Engineer: The target is a response regulator receiver domain-containing protein from Dyadobacter.

Target sequence: MKIPPFEVAIVDDNALVRHATRYMLSNNNINIAFEAENGQDCIEKMQQSSQKPDIIVLDMEMPIMTGFQAAVILKKNWPLTKIIAFSGRDDSESIRDILAAGADFFLSKHSEPAAFISLVRSASGLV

Starting nanobody, numbered sequentially along its chain: DVQLVESGGGLVQPGGSLRLSCAASESIASFSALAWYRQGPGEQRELVAVIISFGFTYYADSVKGRFTISRDNAKNMVYLLMSNLRPEDTAVYYCNRNDKPPWGQGTQVTVSS

Computed backbone of the complex, before any changes:
């Protein structure tokens, strides 16, 4: 079966999180556009890419450029790319701030892996 | 910096089992990831297993089905349960949370017939 692939970028300063996330997405036949170590790295890769990812999974607490700062820039410059904020902080105030920064969806790092895959597919517009 | 102290290594025969422990000096509840690495004689350190905060696990192909990583946030402990051990699993095992220094002293696992 031929399904148009959508592409996901992974942005997280923790190499172990990126590795595990890449493995999880790949095992579910979801293509990886790129990986970035921080918000600045993400912005640079977005600027260099001729074809933008459909979804960015964005860690909210990173050095150099936080996920909040990155979300603002990403939404302003590439509004068609959906942002899934991926955060270990899931209290109501944190969620409110994350969505206000421009994230389209929020996913707690404490949720189960099936919820992650389901959200990625929902955000891509594939059913 | 967070200190991670490995223990539980030893000498085992092929096919045996061993549980490694990693004690953290700080609460691990907020850590996005915890991992076990190993370094065999004359080899570079390699990633063995990862557990991330929502419970997803990754295992290197060489250990998949034989090793289980787990965490106990209440005890500030990370574990690696190793089963069906093989001579090629002989290594110093390290735990780490971000693939960066500092590295602990590790715990030696030796699988010998």
């Amino acid at each position: 079966m031929k399904i148009p692939p959508f592409e996901v970028a992974i942005v997280d300063d923790n190499a172990l999180v990126r590795h595990a996330t890449r493995y999880m997405l790949s095992n579910n036949n979801i293509n990886i556009a790129f990986e970035a170590e921080n918000g600045q790295d993400c912005i640079e890769k977005m600027q260099q890419s001729s074809q933008k990812p459909d979804i960015i999974v964005l860690d909210m607490e990173m050095p150099i450029m936080t996920g909040f700062q990155a979300a603002v820039i990403l939404k302003k410059n590439w509004p068609l790319t959906k942002i899934i904020a991926f955060s270990g902080r899931d209290d109501s105030e944190s969620i409110r701030d994350i969505l206000a920064a421009g994230a389209d969806f929020f996913l707690s790092k404490h949720s189960e892996p099936a919820a992650f895959i389901s959200l990625v597919r929902s955000a891509s517009g594939l059913v | 910096d967070v200190q991670l102290v490995e223990s539980g290594g030893g000498l085992v025969q092929p096919g045996g089992s061993l549980r490694l422990s990693c004690a953290a000096s700080e609460s691990i509840a907020s850590f996005s990831a915890l991992a076990w690495y190993r370094q065999g004689p004359g080899e570079q350190r390699e990633l063995v297993a990862v557990i991330i905060s929502f419970g997803f696990t990754y295992y290197a192909d060489s250990v998949k089905g034989r090793f289980t990583i787990s965490r106990d946030n209440a005890k500030n402990m990370v574990y690696l349960l190793m089963s069906n051990l093989r001579p090629e699993d002989t290594a110093v095992y390290y735990c780490n949370r971000n693939d960066k220094p500092p590295w602990g002293q590790g715990t030696q696992v030796t699988v010998s017939s």

Analyst: Every structure and outcome here comes from computational prediction, not from measurement.

Engineer: The first mutant is p.Phe54Ile + p.Tyr58Phe + p.Asn96Val. In the binder's CDR2, Phe54 lies against target Met24, Phe86 and the Lys109 loop, while Tyr58 hydrogen-bonds to target His19. CDR3's Asn96 grazes target Leu16.

Analyst: Predicted binding is reduced. Ile54 still reaches target Phe86, but the hydrogen bond to His19 goes, as does binder Arg97's to target Asn14. These losses may matter, though no substitution is isolated.

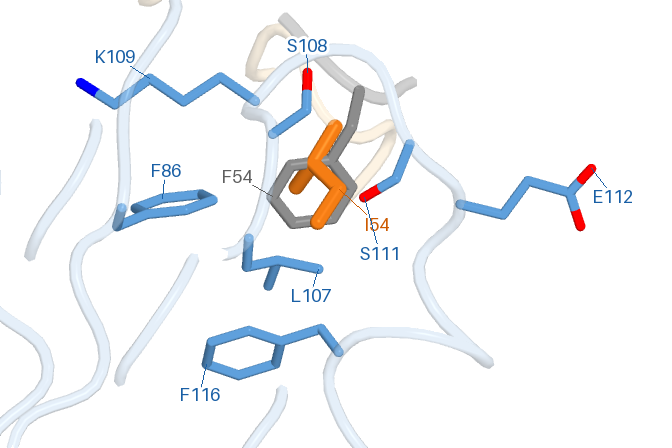
Close-up of p.Phe54Ile near target Phe86, Lys109 and Phe116, with the old side chain gray, the new orange and target residues blue. Each close-up shows one of several predicted models, with close polar atoms joined by dashes; the text counts only contacts that most of the models share.

Engineer: What about p.Asn98Tyr? This CDR3 asparagine only brushes target Asn14 and Leu16.

Analyst: It reduces predicted binding. No reliable pose emerges; perhaps the ring is too bulky there.

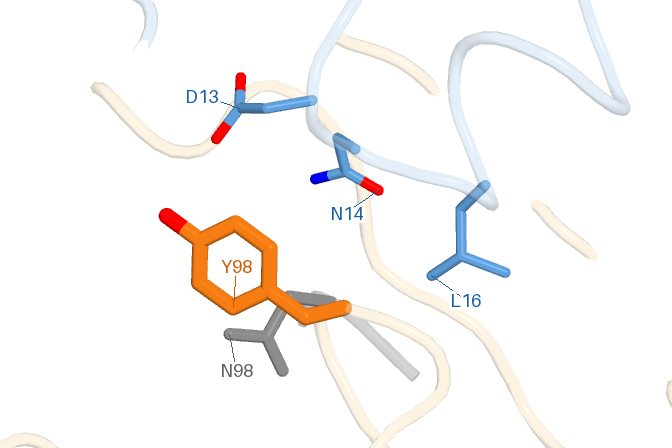
p.Asn98Tyr beside target Asp13, Asn14 and Leu16.

Engineer: And p.Arg97Pro + p.Asn98Val? Arg97's backbone hydrogen-bonds to target Asn14, which Asn98 skims.

Analyst: Predicted binding is sharply reduced, and the placement is uncertain. Proline lacks an amide hydrogen and restricts the backbone, which could disturb that bond, but valine may contribute.

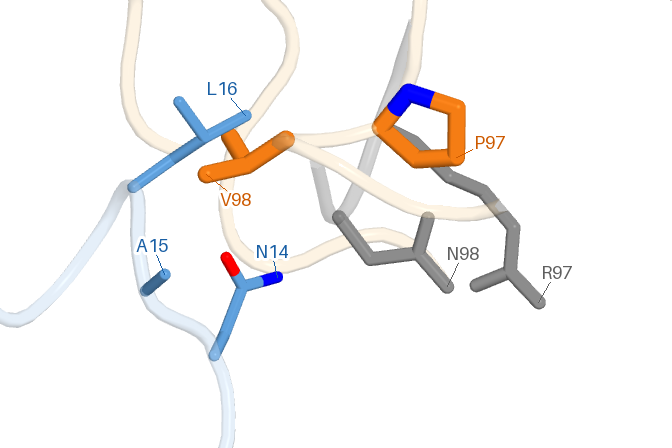
p.Arg97Pro + p.Asn98Val, laid onto the earlier pose, near target Asn14, Ala15 and Leu16.

Engineer: Next is p.Phe56Tyr, in CDR2. Phe56 rests on target Ala20, Tyr23, Met24 and Pro113.

Analyst: Predicted binding is improved, making this the incumbent. Tyrosine touches the same residues, so contacts don't explain the gain; its hydroxyl may suit the patch's polar rim.

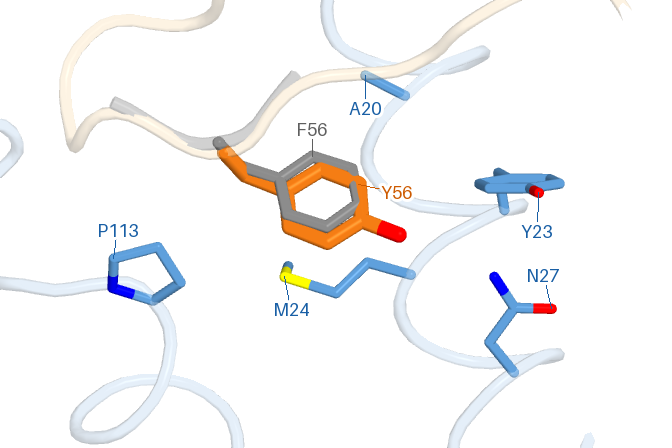
p.Phe56Tyr among target Ala20, Tyr23, Met24, Asn27 and Pro113.

Engineer: Take p.Ala35Thr + p.Phe54Trp + p.Asn98Gln. CDR1's Ala35 touches target Leu16, Phe54 nestles by target Met24, Phe86 and Phe116, and Asn98 grazes target Asn14.

Analyst: Here predicted binding is greatly reduced, with no dependable pose. Each side chain grows, so crowding is plausible, but I can't say where.

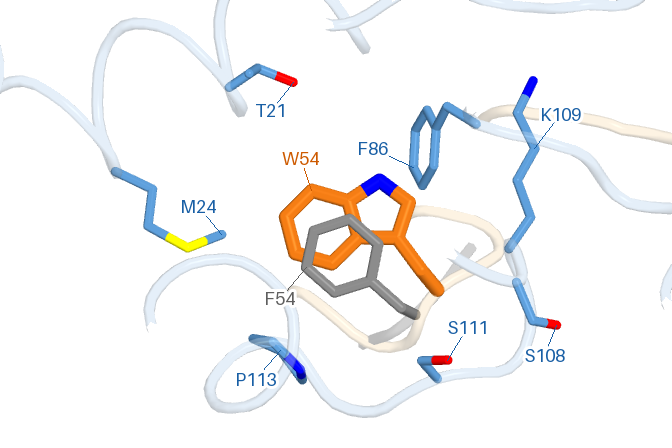
p.Phe54Trp near target Met24, Phe86 and Pro113.

Engineer: How does p.Tyr56Leu fare? Tyr56 covers target Ala20, Tyr23, Met24 and Pro113.

Analyst: Predicted binding is reduced. Leucine misses target Tyr23, and binder Phe54 loses target Met24 and Phe116. A shorter, branched side chain probably fills this patch less well.

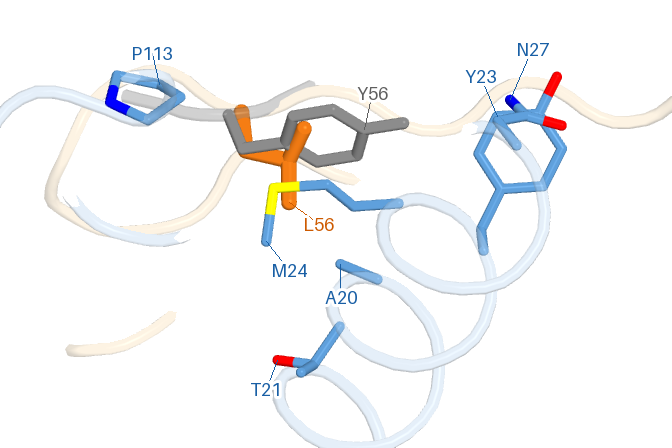
p.Tyr56Leu facing target Ala20, Tyr23, Met24 and Pro113.

Engineer: Consider p.Ile52Tyr + p.Tyr56Phe. CDR2's Ile52 sits on target Val17 and Ala20, with Tyr56 along the same helix.

Analyst: The pair reduces predicted binding severely and leaves no trustworthy pose. Phe56 allowed a pose earlier, so I suspect Tyr52 is too large against the helix.

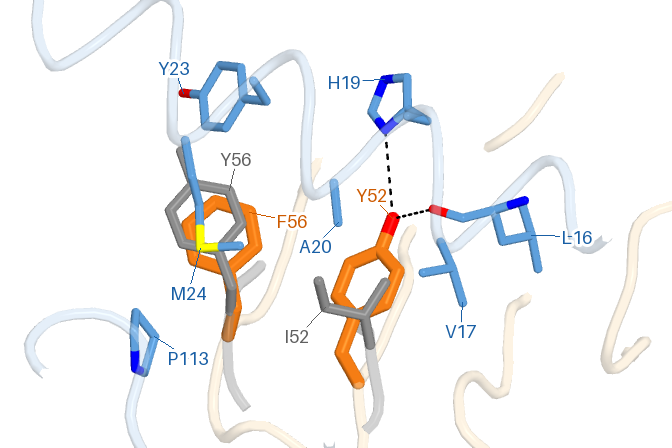
p.Ile52Tyr + p.Tyr56Phe along target Val17, Ala20, Tyr23 and Met24.

Engineer: Now p.Ser32Asp + p.Phe54Asn. CDR1's Ser32 hydrogen-bonds to target Lys109. Phe54 bonds to that lysine's backbone and fills the hydrophobic site by target Phe86.

Analyst: Predicted binding is improved, and both enter the incumbent. Asp32 forms a salt bridge with target Lys109, despite nearby target Asp12 and Asp59. Asn54 keeps the backbone bond but packs only against target Pro113. The charge pair may outweigh the lost packing.

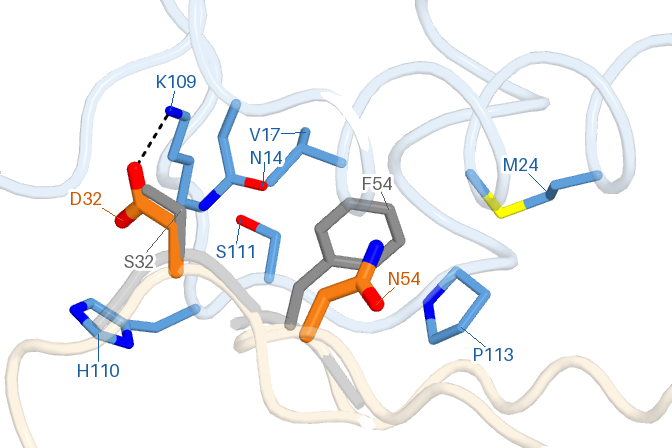
p.Ser32Asp + p.Phe54Asn around target Lys109, His110 and Pro113.

Engineer: What does p.Asn98Phe do? Asn98 lightly touches target Asn14, Ala15 and Leu16.

Analyst: Predicted binding is much reduced. The ring leans on target Asn14 alone. As with tyrosine, aromatic bulk seems ill-suited to this polar spot.

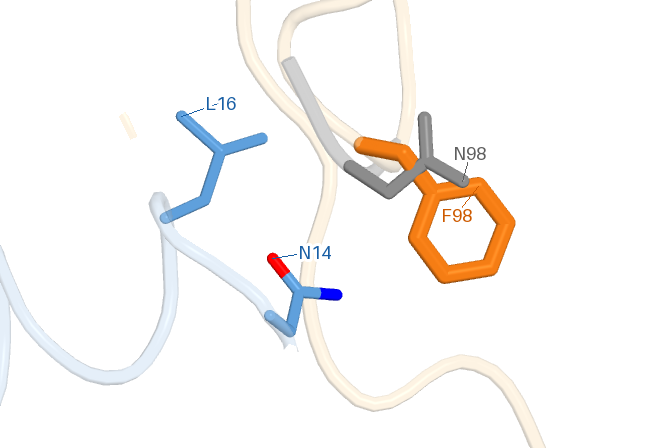
p.Asn98Phe beside target Asn14 and Leu16.

Engineer: And p.Tyr56Met, replacing the ring on target Ala20, Tyr23, Met24 and Pro113?

Analyst: Predicted binding is essentially unchanged, so Tyr56 stays. Methionine trades target Ala20 and Tyr23 for Thr21 and Phe116. Its flexible reach may compensate in a way leucine cannot.

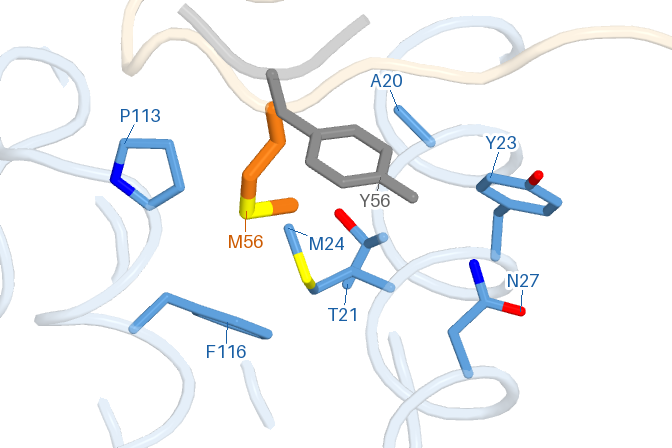
p.Tyr56Met near target Thr21, Met24, Pro113 and Phe116.

Engineer: Next, p.Ser53Arg + p.Asn54Ile + p.Asn98Asp. CDR2's Ser53 and Asn54 hydrogen-bond to target Lys109's backbone, and Asn98 skims target Asn14.

Analyst: Predicted binding is greatly improved; all three join the incumbent. Ile54 contacts target Met24, Phe86, Pro113, Phe116 and the Lys109 loop. Arg53 lies against Lys109 despite their like charges, while Asp98 makes little contact. Refilling the hydrophobic site is a likely reason, though not isolated, and Ile54 also appeared in the first mutant, which lost ground.

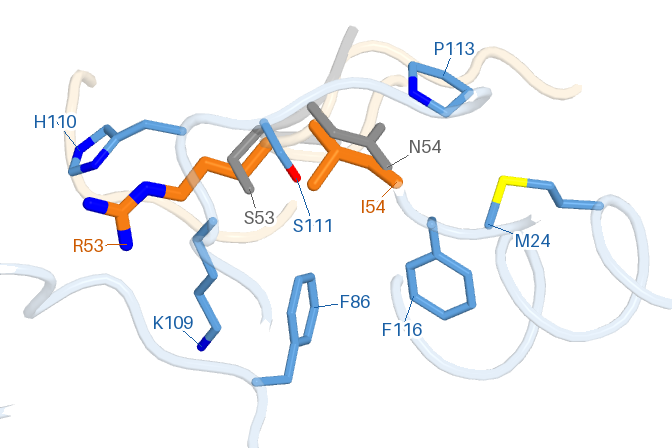
p.Ser53Arg + p.Asn54Ile by target Met24, Phe86, Lys109 and Phe116.

Engineer: What about p.Arg53Phe? Arg53 presses against target Lys109, positive beside positive.

Analyst: That reduces predicted binding. Phenylalanine adds target Val17 and Phe86, but binder Ile54 loses Lys109. The ring may intrude on its neighbor's space.

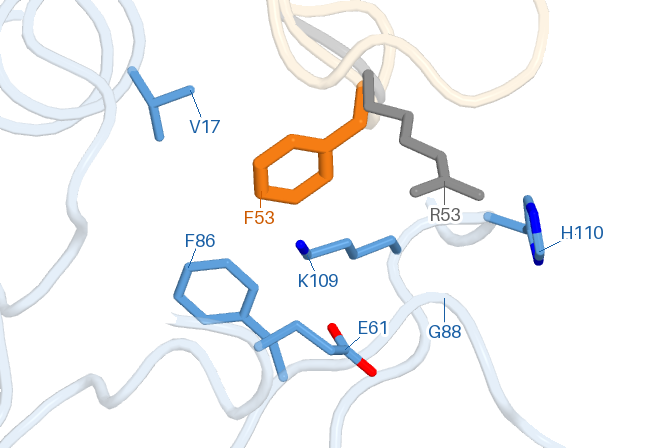
p.Arg53Phe among target Val17, Phe86 and Lys109.

Engineer: Then p.Arg53Ser + p.Ile54Phe + p.Tyr56Phe. Arg53 touches target Lys109, Ile54 fills the site by target Phe86, and Tyr56 now hydrogen-bonds to target Asn27.

Analyst: Together they reduce predicted binding substantially. Ser53 moves to target His110 and Ser111, Phe54 hardly touches the target, and Phe56 reaches Phe86 but lacks the Asn27 bond. The loop apparently seats differently.

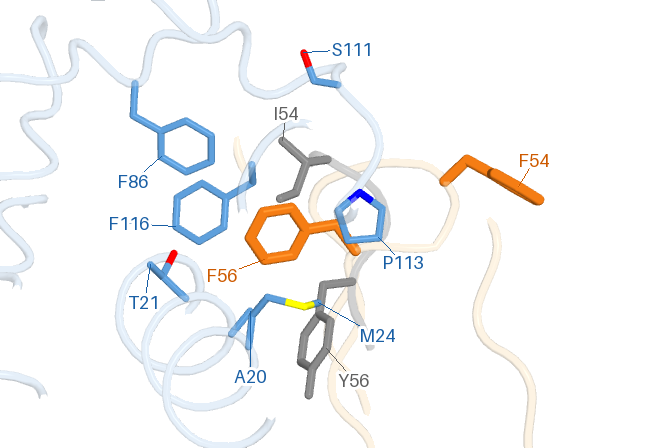
p.Ile54Phe + p.Tyr56Phe near target Met24, Phe86, Pro113 and Phe116.

Engineer: How about p.Asp32Gln? Asp32 pairs with target Lys109, close to target Asp12, Asp59 and Glu61.

Analyst: Predicted binding is heavily reduced. Glutamine still hydrogen-bonds to Lys109, but the salt bridge is gone, and binder Ile54 loses target Met24 and Lys109. The charge seems worth more than relief from its acidic neighbors.

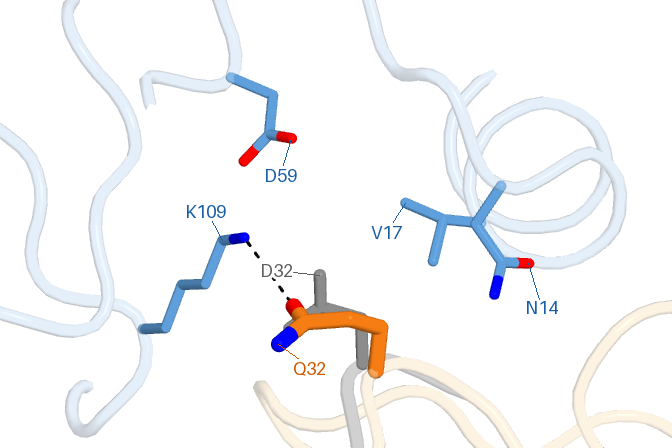
p.Asp32Gln near target Asp59 and Lys109.

Engineer: Next is p.Ala33Val + p.Tyr56Phe. CDR1's Ala33 meets target Leu16, and Tyr56 bonds to target Asn27.

Analyst: Again, predicted binding is strongly reduced. Val33 keeps Leu16, but binder Ala35 loses it, binder Asp32 packs less against target Lys109, and the Asn27 bond disappears. Valine may displace CDR1, adding to the cost of the missing hydroxyl.

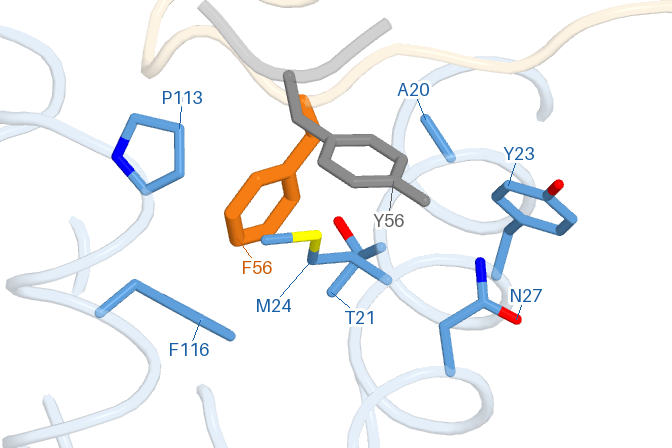
p.Tyr56Phe by target Ala20, Met24, Asn27 and Pro113.

Engineer: Take p.Val50Thr + p.Tyr58Leu + p.Asp99Asn. CDR2's Val50 and CDR3's Asp99 touch target Leu16, while Tyr58 lies on target His19 and Tyr23.

Analyst: Predicted binding is reduced. Thr50 and Leu58 keep those partners, but Asn99 loosens from Leu16 and binder framework Leu47 loses His19. Poorer helix coverage may be responsible, despite a new hydrogen bond from binder Asp98 to target Asn14.

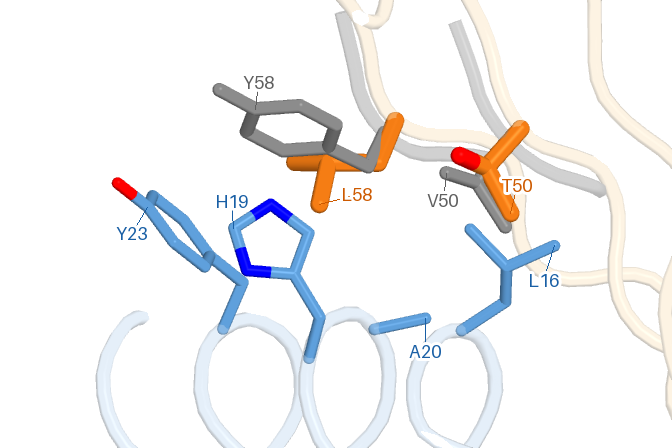
p.Val50Thr + p.Tyr58Leu against target Leu16, His19 and Tyr23.

Engineer: And p.Asp32Val, at the salt bridge to target Lys109?

Analyst: It reduces predicted binding drastically, with no convincing pose. Valine offers neither charge nor hydrogen bonding, presumably a poor match for this charged site.

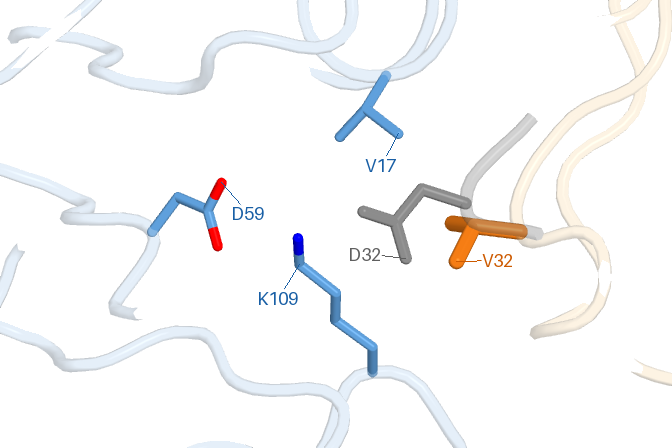
p.Asp32Val near target Val17, Asp59 and Lys109.

Engineer: What of p.Ala33Leu + p.Val50Met? Both original residues contact target Leu16.

Analyst: Predicted binding is greatly reduced, and the pose is unresolved. Larger side chains may leave Leu16 too little room.

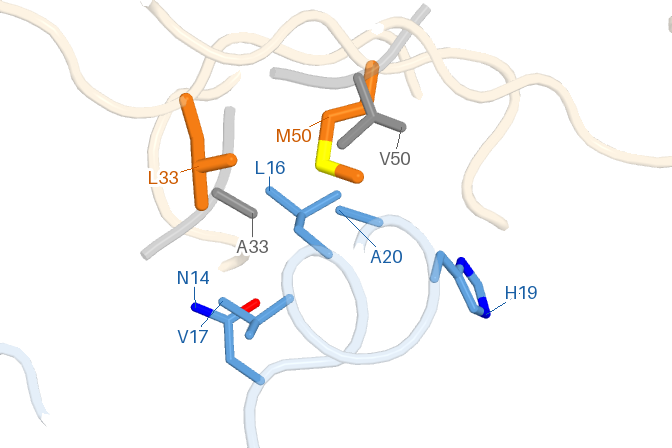
p.Ala33Leu + p.Val50Met around target Leu16, Val17 and Ala20.

Engineer: Now p.Ala33Met + p.Arg97Phe. Ala33 touches target Leu16, and Arg97's backbone bonds to target Asn14.

Analyst: Predicted binding is steeply reduced, without a credible pose. Every enlargement of Ala33 accompanies a loss, suggesting tight space, though none comes alone.

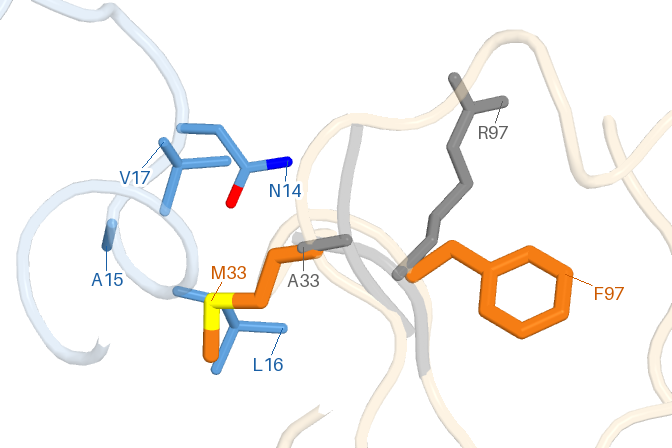
p.Ala33Met + p.Arg97Phe, laid onto the earlier pose, near target Asn14, Leu16 and Val17.

Engineer: Which design is best overall?

Analyst: The incumbent, p.Ser32Asp + p.Ser53Arg + p.Phe54Ile + p.Phe56Tyr + p.Asn98Asp relative to the start. Its predicted binding is greatly improved, with a confidently modelled interface.

Its sequence: DVQLVESGGGLVQPGGSLRLSCAASESIASFDALAWYRQGPGEQRELVAVIIRIGYTYYADSVKGRFTISRDNAKNMVYLLMSNLRPEDTAVYYCNRDDKPPWGQGTQVTVSS

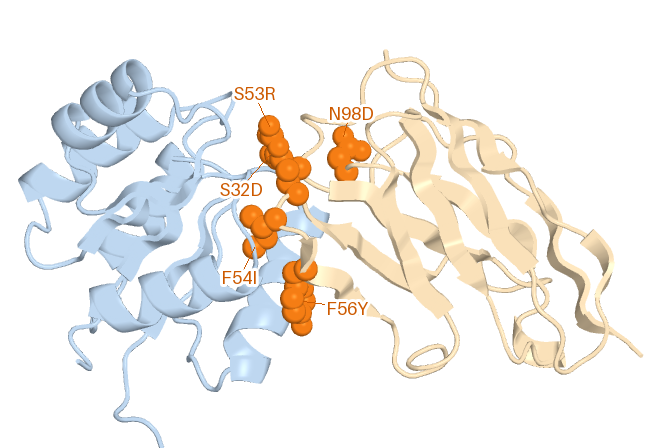
The whole final complex, target pale blue and binder pale orange, with side chains that differ from the start as orange spheres.

Engineer: So what does this target want from a binder?

Analyst: The predictions favor an acid at binder position 32 to pair with target Lys109, and Arg53 alongside Ile54, whose branched hydrocarbon fits by target Met24, Phe86 and Phe116. At 56 they favor tyrosine, able to pack and reach target Asn27, although methionine matches it in an earlier incumbent.

They also favor keeping binder Ala33, Ala35, Leu47 and Val50 around target Leu16, with Ile52 and Tyr58 along that helix and Arg97's backbone bond to target Asn14. Position 98 seems best small and polar.

The clearest things to avoid are neutralizing Asp32, aromatic rings at 53 or 98, and leucine at 56. Extra bulk at 33, 35, 50 or 52 also looks unfavorable, though that evidence comes only from combined substitutions.